User: What surface does this binder cover? The target is a CN hydrolase domain-containing protein, and the binder is a 78-residue minibinder.

Target sequence: MKIAGIQFACSKDKDKNVNTAAKLLGVALSEKAKIICFQELFNRYWFPKDRDEAAFELAEDADGETVRFFKSQLKGTDAVIILPIFEKVKDSYYNSAVVIEGDRTLGIYRKLNVTDIPLWEEKFYFTQGNTGLPVFDTSHGTFGIQMSWDNFFQQGTRILALKGADIVFAPTSCAFKSQHIWQTVISSNAITNGVYVMRVNRAGSEEAQDFYGMSFCVNPEGELIGGPTGRSDTVLLADVDLDRLKIIRREWPILKEIKPGLYGEIIGENL

Starting binder sequence: GLSPGEKEEERKADIKRRIRQNKMLIRMAKAFLKELEEEAAAGSDESPEDIEKRRRSKQLQLKVLREKLRDAQRAQAQ

Here is the predicted structure of the unmutated complex.
């Protein structure tokens, strides 16, 4: 089964961003990708570079214009897409991933681990997610989502794997010289949980930010099976073999050997 | 909940953390500019225009990070 990641450079023009993303989605669909993940906050410039009250107006409903447009693009297909958007729910704002199969919303993940460093002023904008760590059961398989900073909190990928995820998608907005760190973290999460992981990274220069793209996919053995891509707009493609995954898990029964009861100290308030 | 004294201690710790993070990001951005100059000297596959665009973006990033550092240092002094 083929999966894809959509990596591109955003501008301040939302309509341009959506049109670029739609063209790249068309490429992924023509390549017969079944699950397609977009980059973090895929349709907006990187407004979290600053604390800007006006940027709250960029937020959309999870059933708003962007989601409706991409549902129309999937009409007549069996494809699944993961759309990371700036979501508004009444007076709350989230860094969200909307999951769509064909023309139907399957659910939403809201980023649990909100970033708070210079140029990623995310705690100014985003409320901590309230969805827990859902898995999404689709006609093409079961997956979970770990958004950017989430991937550094190992418990998240572990919970997704224990809930039956075979694949974890990681939409990101990584800059600076951090690719080697991300490849190490993502490969570790894949190996230690017996899952495929695809990291889909934002690309392009946006004033004070320079996102390096280099999206990639690793198998449960930590081997690169897709990418790393370059710095340009592109579609990352990877072949996932769920039958091979069963063999790997039998040979390396890490997931079966997990005994969550041994780690009760993690849930204490003072470690 | 936190007492007023505990809230003040957390605020001071947060400011100190932001100062350290800004300094780290400034060092990384400077290292990136140095590598970009070395790539350009070694005969990059990128066009001169694209190299200059990345250089300008990184210089703007440094300007923004230095401003954030100065703001955090002023907050620490208060």
């Amino acid at each position: 089964m083929k999966i894809a990641g959509i990596q591109f450079a955003c501008s301040k023009d939302k309509d341009k961003n959506v049109n670029t993303a739609a063209k790249l989605l068309g490429v992924a669909l023509s390549e017969k990708a079944k699950i397609i993940c977009f980059q973090e906050l895929f349709n907006r410039y990187w407004f979290p570079k600053d604390r800007d009250e006006a940027a709250f107006e960029l937020a959309e409903d999870a059933d708003g214009e962007t989601v409706r447009f991409f549902k129309s693009q999937l009409k007549g297909t069996d494809a699944v897409i993961i759309l990371p958007i700036f979501e508004k729910v009444k007076d709350s704002y989230y860094n969200s991933a909307v999951v769509i199969e064909g023309d139907r919303t399957l659910g939403i993940y809201r980023k649990l681990n909100v970033t708070d460093i210079p140029l990623w002023e995310e705690k100014f904008y985003f409320t901590q997610g309230n969805t827990g760590l859902p898995v999404f059961d689709t006609s093409h398989g079961t997956f979970g989502i770990q958004m950017s900073w989430d991937n550094f909190f190992q418990q998240g990928t572990r919970i997704l794997a224990l809930k039956g995820a075979d694949i974890v998608f990681a939409p990101t907005s990584c800059a600076f010289k951090s690719q080697h760190i991300w490849q190490t973290v993502i490969s570790s999460n894949a190996i230690t949980n017996g899952v495929y992981v695809m990291r889909v990274n934002r690309a392009g220069s946006e004033e004070a930010q320079d996102f390096y793209g280099m999206s990639f996919c690793v198998n449960p053995e930590g081997e690169l099976i897709g990418g790393p891509t370059g710095r340009s707009d592109t579609v990352l493609l990877a072949d996932v073999d769920l039958d091979r995954l069963k063999i790997i898990r039998r040979e390396w029964p890490i997931l079966k050997e997990i005994k969550p009861g041994l780690y009760g100290e993690i849930i204490g308030e003072n470690l | 909940g936190l007492s007023p004294g505990e809230k003040e201690e957390e605020r001071k710790a947060d400011i100190k953390r932001r100062i350290r993070q800004n300094k780290m990001l400034i060092r990384m951005a400077k290292a990136f500019l140095k590598e970009l100059e070395e790539e350009a000297a070694a005969g990059s596959d990128e066009s001169p225009e694209d190299i200059e665009k990345r250089r300008r973006s990184k210089q703007l990033q440094l300007k923004v990070l230095r401003e954030k550092l100065r703001d955090a240092q002023r907050a620490q002094a208060q």

Advisor: It covers a patch made mostly of loops. The binder's first helix runs past the target's Asp116, Ile117 and Pro118 toward Phe176 and Lys177, while its second helix lies along the target's Glu207 to Asp210 and reaches Leu119 and Glu121. Every structure and outcome here is computed, and none is measured.

User: Does the serine 57 to glutamate variant still hold onto the target as well as the starting design?

Advisor: No, it is predicted to hold on less well. Ser57, in the second helix, hydrogen bonds to the backbone of the target's Glu207. The variant has no reliable modelled position, but a longer, negative side chain plausibly suits this acidic stretch poorly. The starting design remains the current lead.

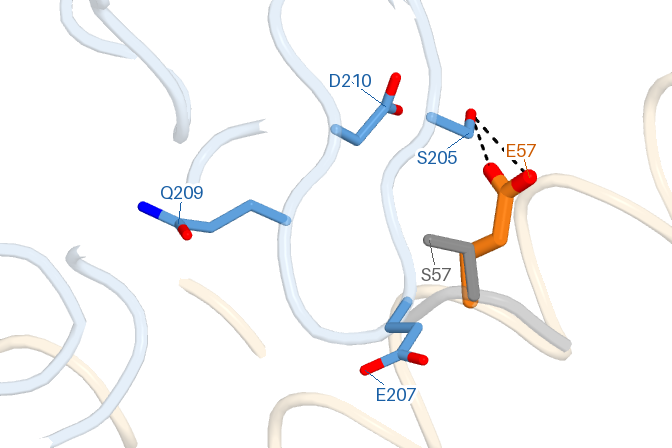
Serine 57 to glutamate near the target's Glu207, Gln209 and Asp210, with the old side chain gray, the new one orange and target residues blue. Only one of the repeated predictions is pictured each time, with dashes for its possible hydrogen bonds; only those that persist from model to model count as bonds in the text.

User: Would glutamine 21 to alanine tighten or loosen the grip?

Advisor: Neither, the prediction suggests. Gln21, in the first helix, rests against the target's Ile117 and Pro118. Alanine keeps only the Ile117 contact, and the binder's Arg18 also slips off Pro118. That packing seems dispensable here, but the mutation offers no gain and is set aside.

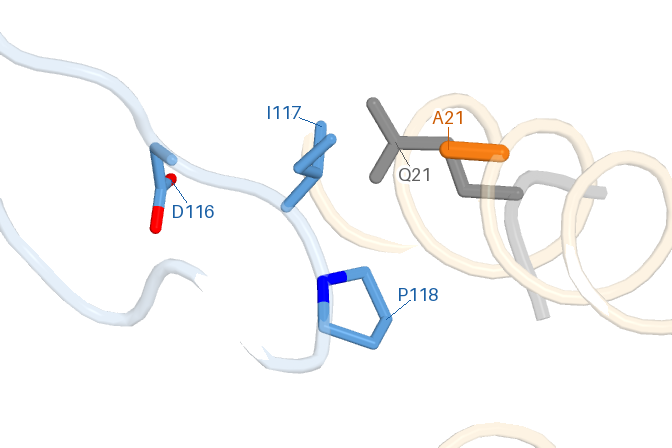
Glutamine 21 to alanine beside the target's Asp116, Ile117 and Pro118.

User: True or false: with alanine 29 to glycine, the binder no longer binds as well as the current lead.

Advisor: False; it is predicted to bind about as well. Either residue at this first-helix position only grazes the target's Phe176, so removing the methyl group changes little at the interface. The lead keeps its alanine.

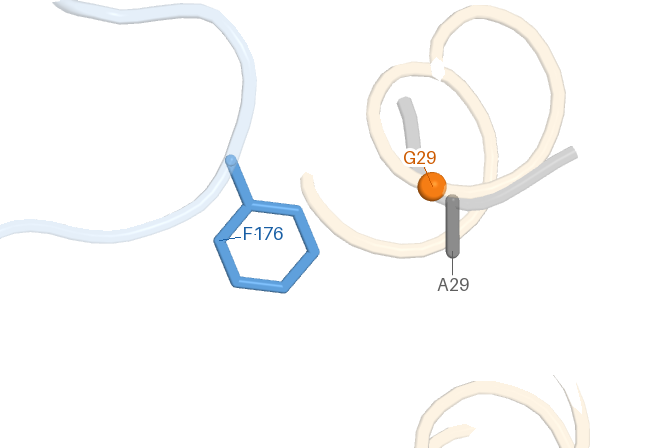
Alanine 29 to glycine near the target's Phe176.

User: Does the arginine 17 to tyrosine variant outperform the current lead at binding?

Advisor: No, it is predicted to underperform by a wide margin. Arg17, in the first helix, forms a salt bridge with the target's Asp116 and hydrogen bonds to its backbone. With tyrosine, the binder cannot be placed with confidence. A stiff aromatic ring may be hard to accommodate against this loop, so arginine stays.

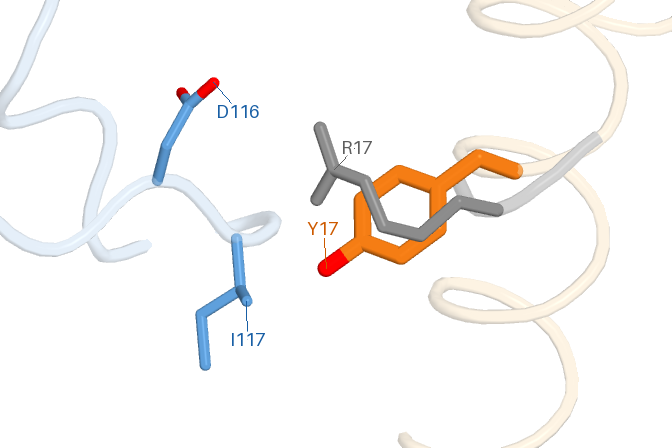
Arginine 17 to tyrosine beside the target's Asp116 and Ile117.

User: What's leucine 60 to lysine likely to do to binding?

Advisor: Likely nothing, by the prediction. Leu60, in the second helix, lies against the target's Glu207 and Ala208, whereas lysine just brushes Glu207. The binder's Ser57 loses its hydrogen bond to Glu207, while its Lys68 gains one to the backbone of the target's Lys49. These shifts may offset each other, and the lead is unchanged.

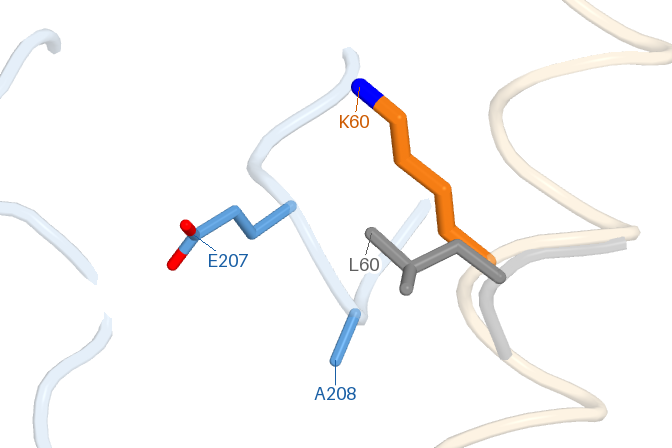
Leucine 60 to lysine beside the target's Glu207 and Ala208.

User: Predict the outcome of glutamate 35 to glutamine on complex formation.

Advisor: Complex formation is predicted to be essentially unaffected. Glu35, in the first helix, leans on the target's Lys177 and forms a salt bridge with it. Glutamine keeps the packing and substitutes a hydrogen bond, so a neutral polar partner appears sufficient. The lead retains glutamate.

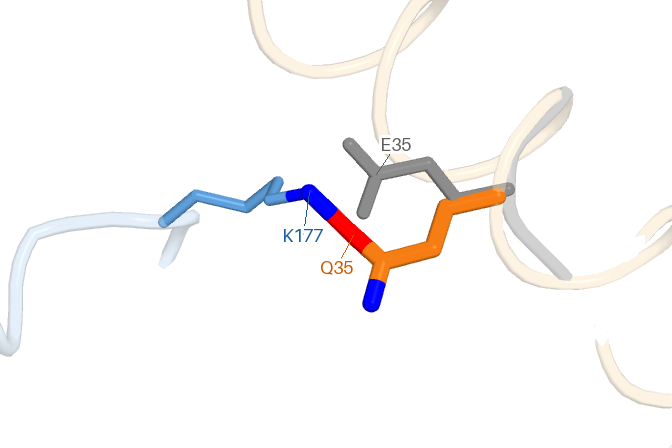
Glutamate 35 to glutamine next to the target's Lys177.

User: Does the arginine 17 to tryptophan variant still hold on as well as the current lead?

Advisor: No, its predicted hold is far weaker. Tryptophan replaces the arginine that engages the target's Asp116, and no dependable arrangement of the complex emerges. Together with the tyrosine result, this suggests that bulky rings fit badly here. The mutation is dropped.

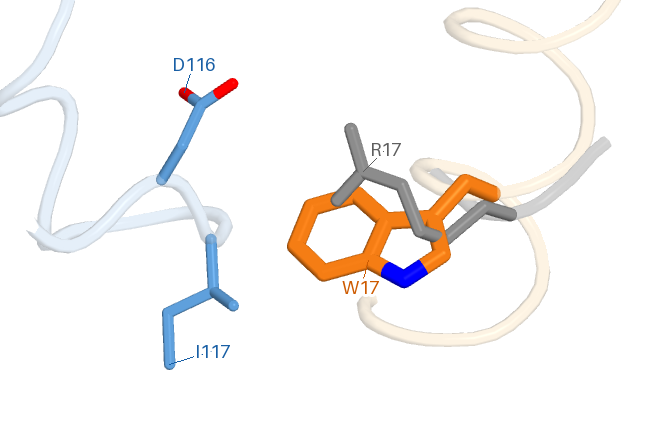
Arginine 17 to tryptophan beside the target's Asp116 and Ile117.

User: Would lysine 58 to tyrosine tighten or loosen the grip?

Advisor: Loosen it, according to the prediction. Lys58, in the second helix, sits against the target's Asp210. The variant's placement is uncertain, so its contacts are unknown, but a flexible, positive side chain is probably a better neighbour for that carboxylate than a neutral ring. Lysine stays.

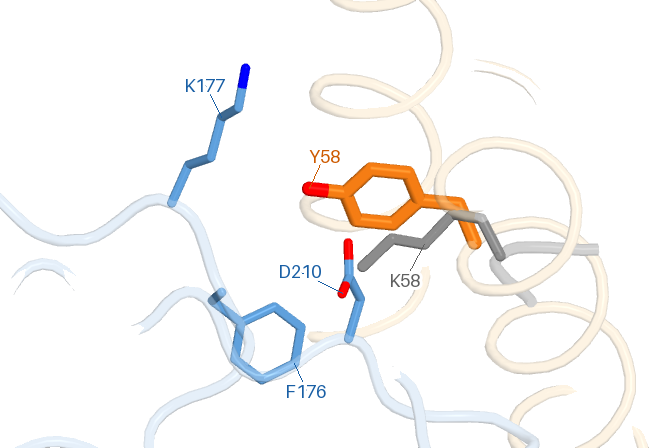
Lysine 58 to tyrosine near the target's Phe176, Lys177 and Asp210.

User: True or false: with glutamine 61 to tyrosine, the binder no longer binds as well as the current lead.

Advisor: True, it is predicted to bind much less well. Gln61, in the second helix, nestles among the target's Leu119, Phe176 and Ala208, hydrogen bonding to Gln209 and the backbone of Ala208. Tyrosine leaves the binder without a trustworthy position. Its ring is probably too large for the niche and unable to reproduce the amide's bonds, so glutamine is kept.

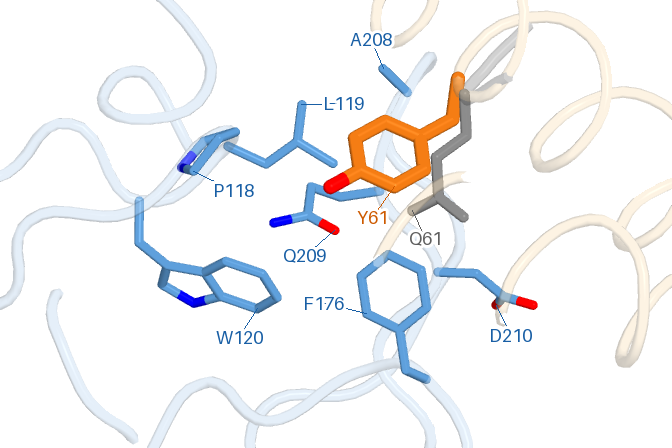
Glutamine 61 to tyrosine, with the variant overlaid on the earlier design's pose, among the target's Leu119, Phe176, Ala208 and Gln209.

User: Does the arginine 18 to leucine variant outperform the current lead?

Advisor: No, it underperforms in the prediction. Arg18, in the first helix, forms salt bridges with the target's Asp116 and Glu121 and lies against Pro118, though the like-charged Arg51 of the target is close. The leucine variant's binding mode is unresolved. Losing attraction to the acids probably costs more than escaping Arg51 saves, and the lead stands.

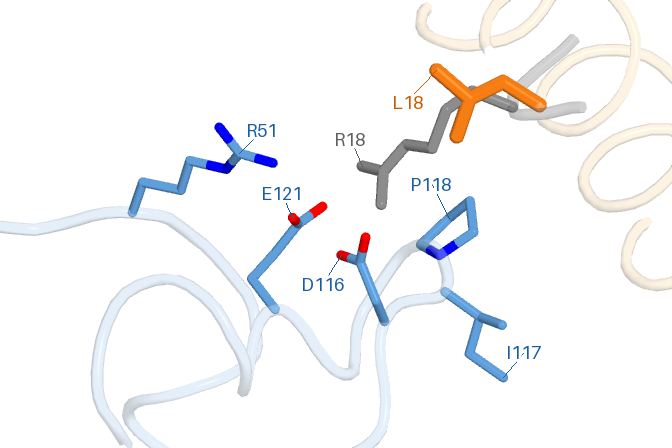
Arginine 18 to leucine near the target's Arg51, Asp116, Pro118 and Glu121.

User: What's leucine 25 to lysine likely to do to binding?

Advisor: Likely diminish it, and the predicted drop is large. Leu25, in the first helix, spans the target's Pro118 and Phe176, both nonpolar. With lysine, no convincing complex is modelled, presumably because burying a charge between those rings is costly. Leucine remains.

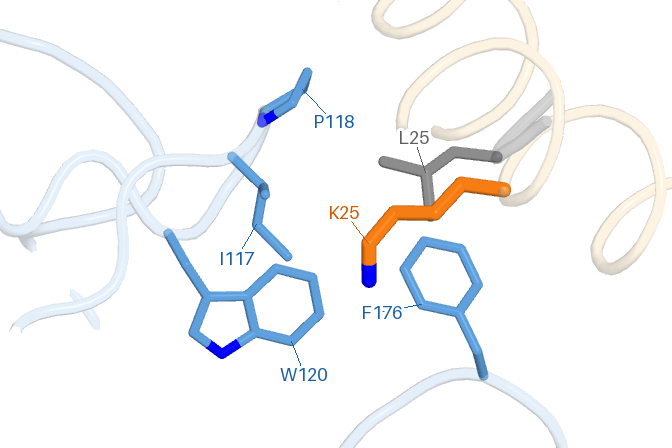
Leucine 25 to lysine near the target's Ile117, Pro118, Trp120 and Phe176.

User: Predict the outcome of asparagine 22 to glutamine on complex formation.

Advisor: Complex formation is predicted to be disfavoured. Asn22, in the first helix, touches the target's Pro118. Glutamine offers the same amide on a longer arm, yet where the variant sits is unclear. The extra length may crowd the proline, although the contacts cannot confirm that. Asparagine is retained.

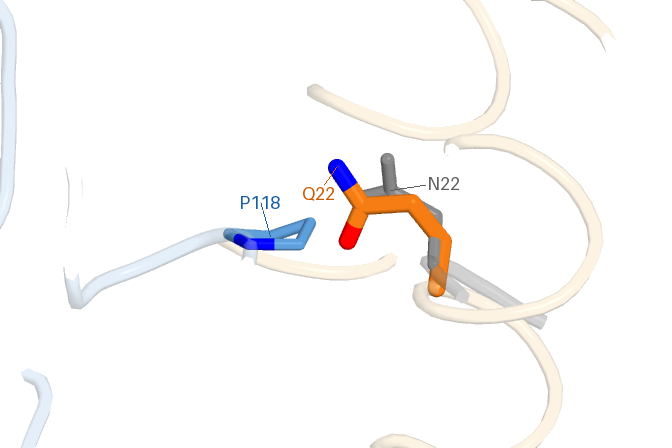
Asparagine 22 to glutamine beside the target's Pro118.

User: Does the phenylalanine 32 to aspartate variant still hold on as well as the current lead?

Advisor: Yes, and it is predicted to hold on far better. Phe32, in the first helix, only skims the target's Asp210. Aspartate instead settles against the target's Lys177 and hydrogen bonds to its backbone. Elsewhere, the binder's Gln21 gains a hydrogen bond to the backbone of the target's Asp116, while the binder's Val64 leaves Ala208. A short polar group that can anchor to the loop seems more useful than a largely idle ring. This variant becomes the current lead.

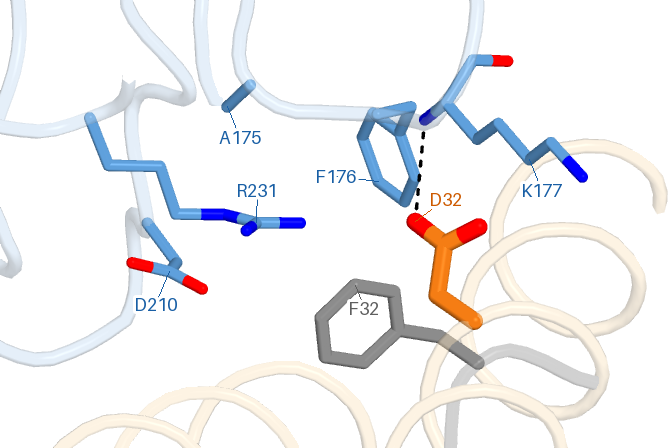
Phenylalanine 32 to aspartate near the target's Phe176, Lys177 and Asp210.

User: With Asp32 in place, would alanine 29 to glycine tighten or loosen the grip?

Advisor: Tighten it, the prediction says. Glycine, like alanine, makes only glancing contact with the target's Phe176, so local contacts do not explain the gain. In the second helix, however, Lys58 gains a salt bridge to the target's Asp210, and Lys68 comes against Pro118. Perhaps the binder seats slightly differently. The same mutation makes no clear difference alongside Phe32, so its value appears to depend on context. The current lead now carries both mutations.

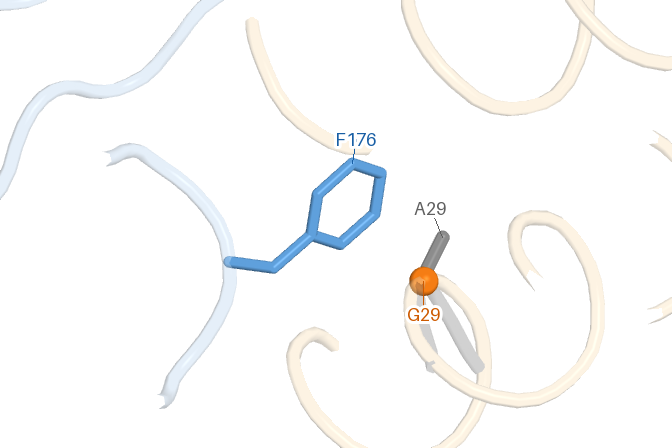
Alanine 29 to glycine near the target's Phe176.

User: True or false: with arginine 17 to glutamine, the binder no longer binds as well as the current lead.

Advisor: False; predicted binding is about the same. Glutamine gives up the salt bridge and backbone hydrogen bond to the target's Asp116 and finds no lasting partner, and the binder's Lys68 comes away from Pro118. Arginine's bonds therefore look dispensable in this lead, which suggests that tyrosine and tryptophan suffer mainly from their bulk. Arg17 stays.

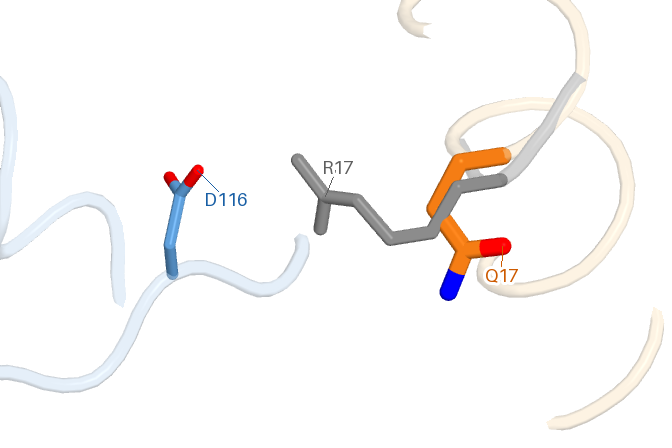
Arginine 17 to glutamine beside the target's Asp116.

User: Does the arginine 18 to valine variant outperform the current lead?

Advisor: No, it is predicted to underperform. Valine makes no persistent contact with the target, forfeiting the salt bridges to Asp116 and Glu121 and the packing against Pro118. The binder's Arg17 and Gln21 also lose their hydrogen bonds to the Asp116 backbone. As with leucine, a shorter, uncharged side chain seems unable to secure this loop, so the mutation is not kept.

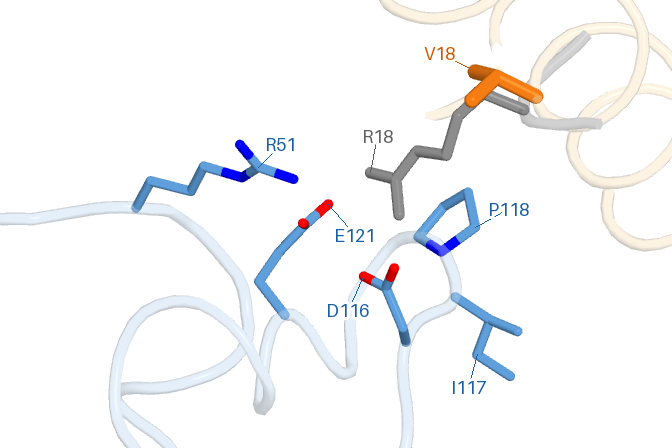
Arginine 18 to valine near the target's Arg51, Asp116, Pro118 and Glu121.

User: Which design comes out best overall?

Advisor: The one combining phenylalanine 32 to aspartate with alanine 29 to glycine. It is predicted to bind far better than the start, and its interface is modelled with confidence.

Final binder sequence: GLSPGEKEEERKADIKRRIRQNKMLIRMGKADLKELEEEAAAGSDESPEDIEKRRRSKQLQLKVLREKLRDAQRAQAQ

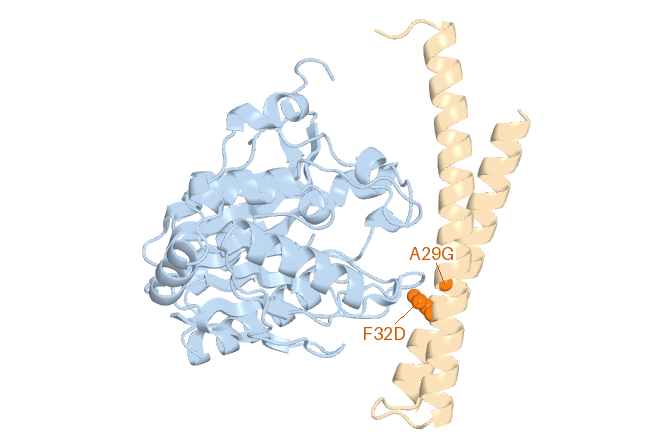
The whole final complex, with the target pale blue, the binder pale orange and the side chains that differ from the start as orange spheres.

User: So what does this target want from a binder?

Advisor: On the binder's first helix, the predictions favor a long, positive side chain at 18 for the target's Asp116 and Glu121, a compact asparagine at 22 against Pro118, and a nonpolar leucine at 25 across Pro118 and Phe176. They also favor aspartate at 32 for the backbone of the target's Lys177, and glycine at 29 in its company.

On the second helix, they favor a small hydrogen-bonding serine at 57, lysine at 58 beside the target's Asp210, and glutamine at 61, which both packs and hydrogen bonds. Binder positions 21, 35 and 60 tolerate the substitutions tried, and 17 accepts glutamine.

The choices predicted to weaken binding, and so to avoid, are aromatic rings at 17, 58 and 61, leucine or valine at 18, a longer amide at 22, a positive charge at 25 and glutamate at 57.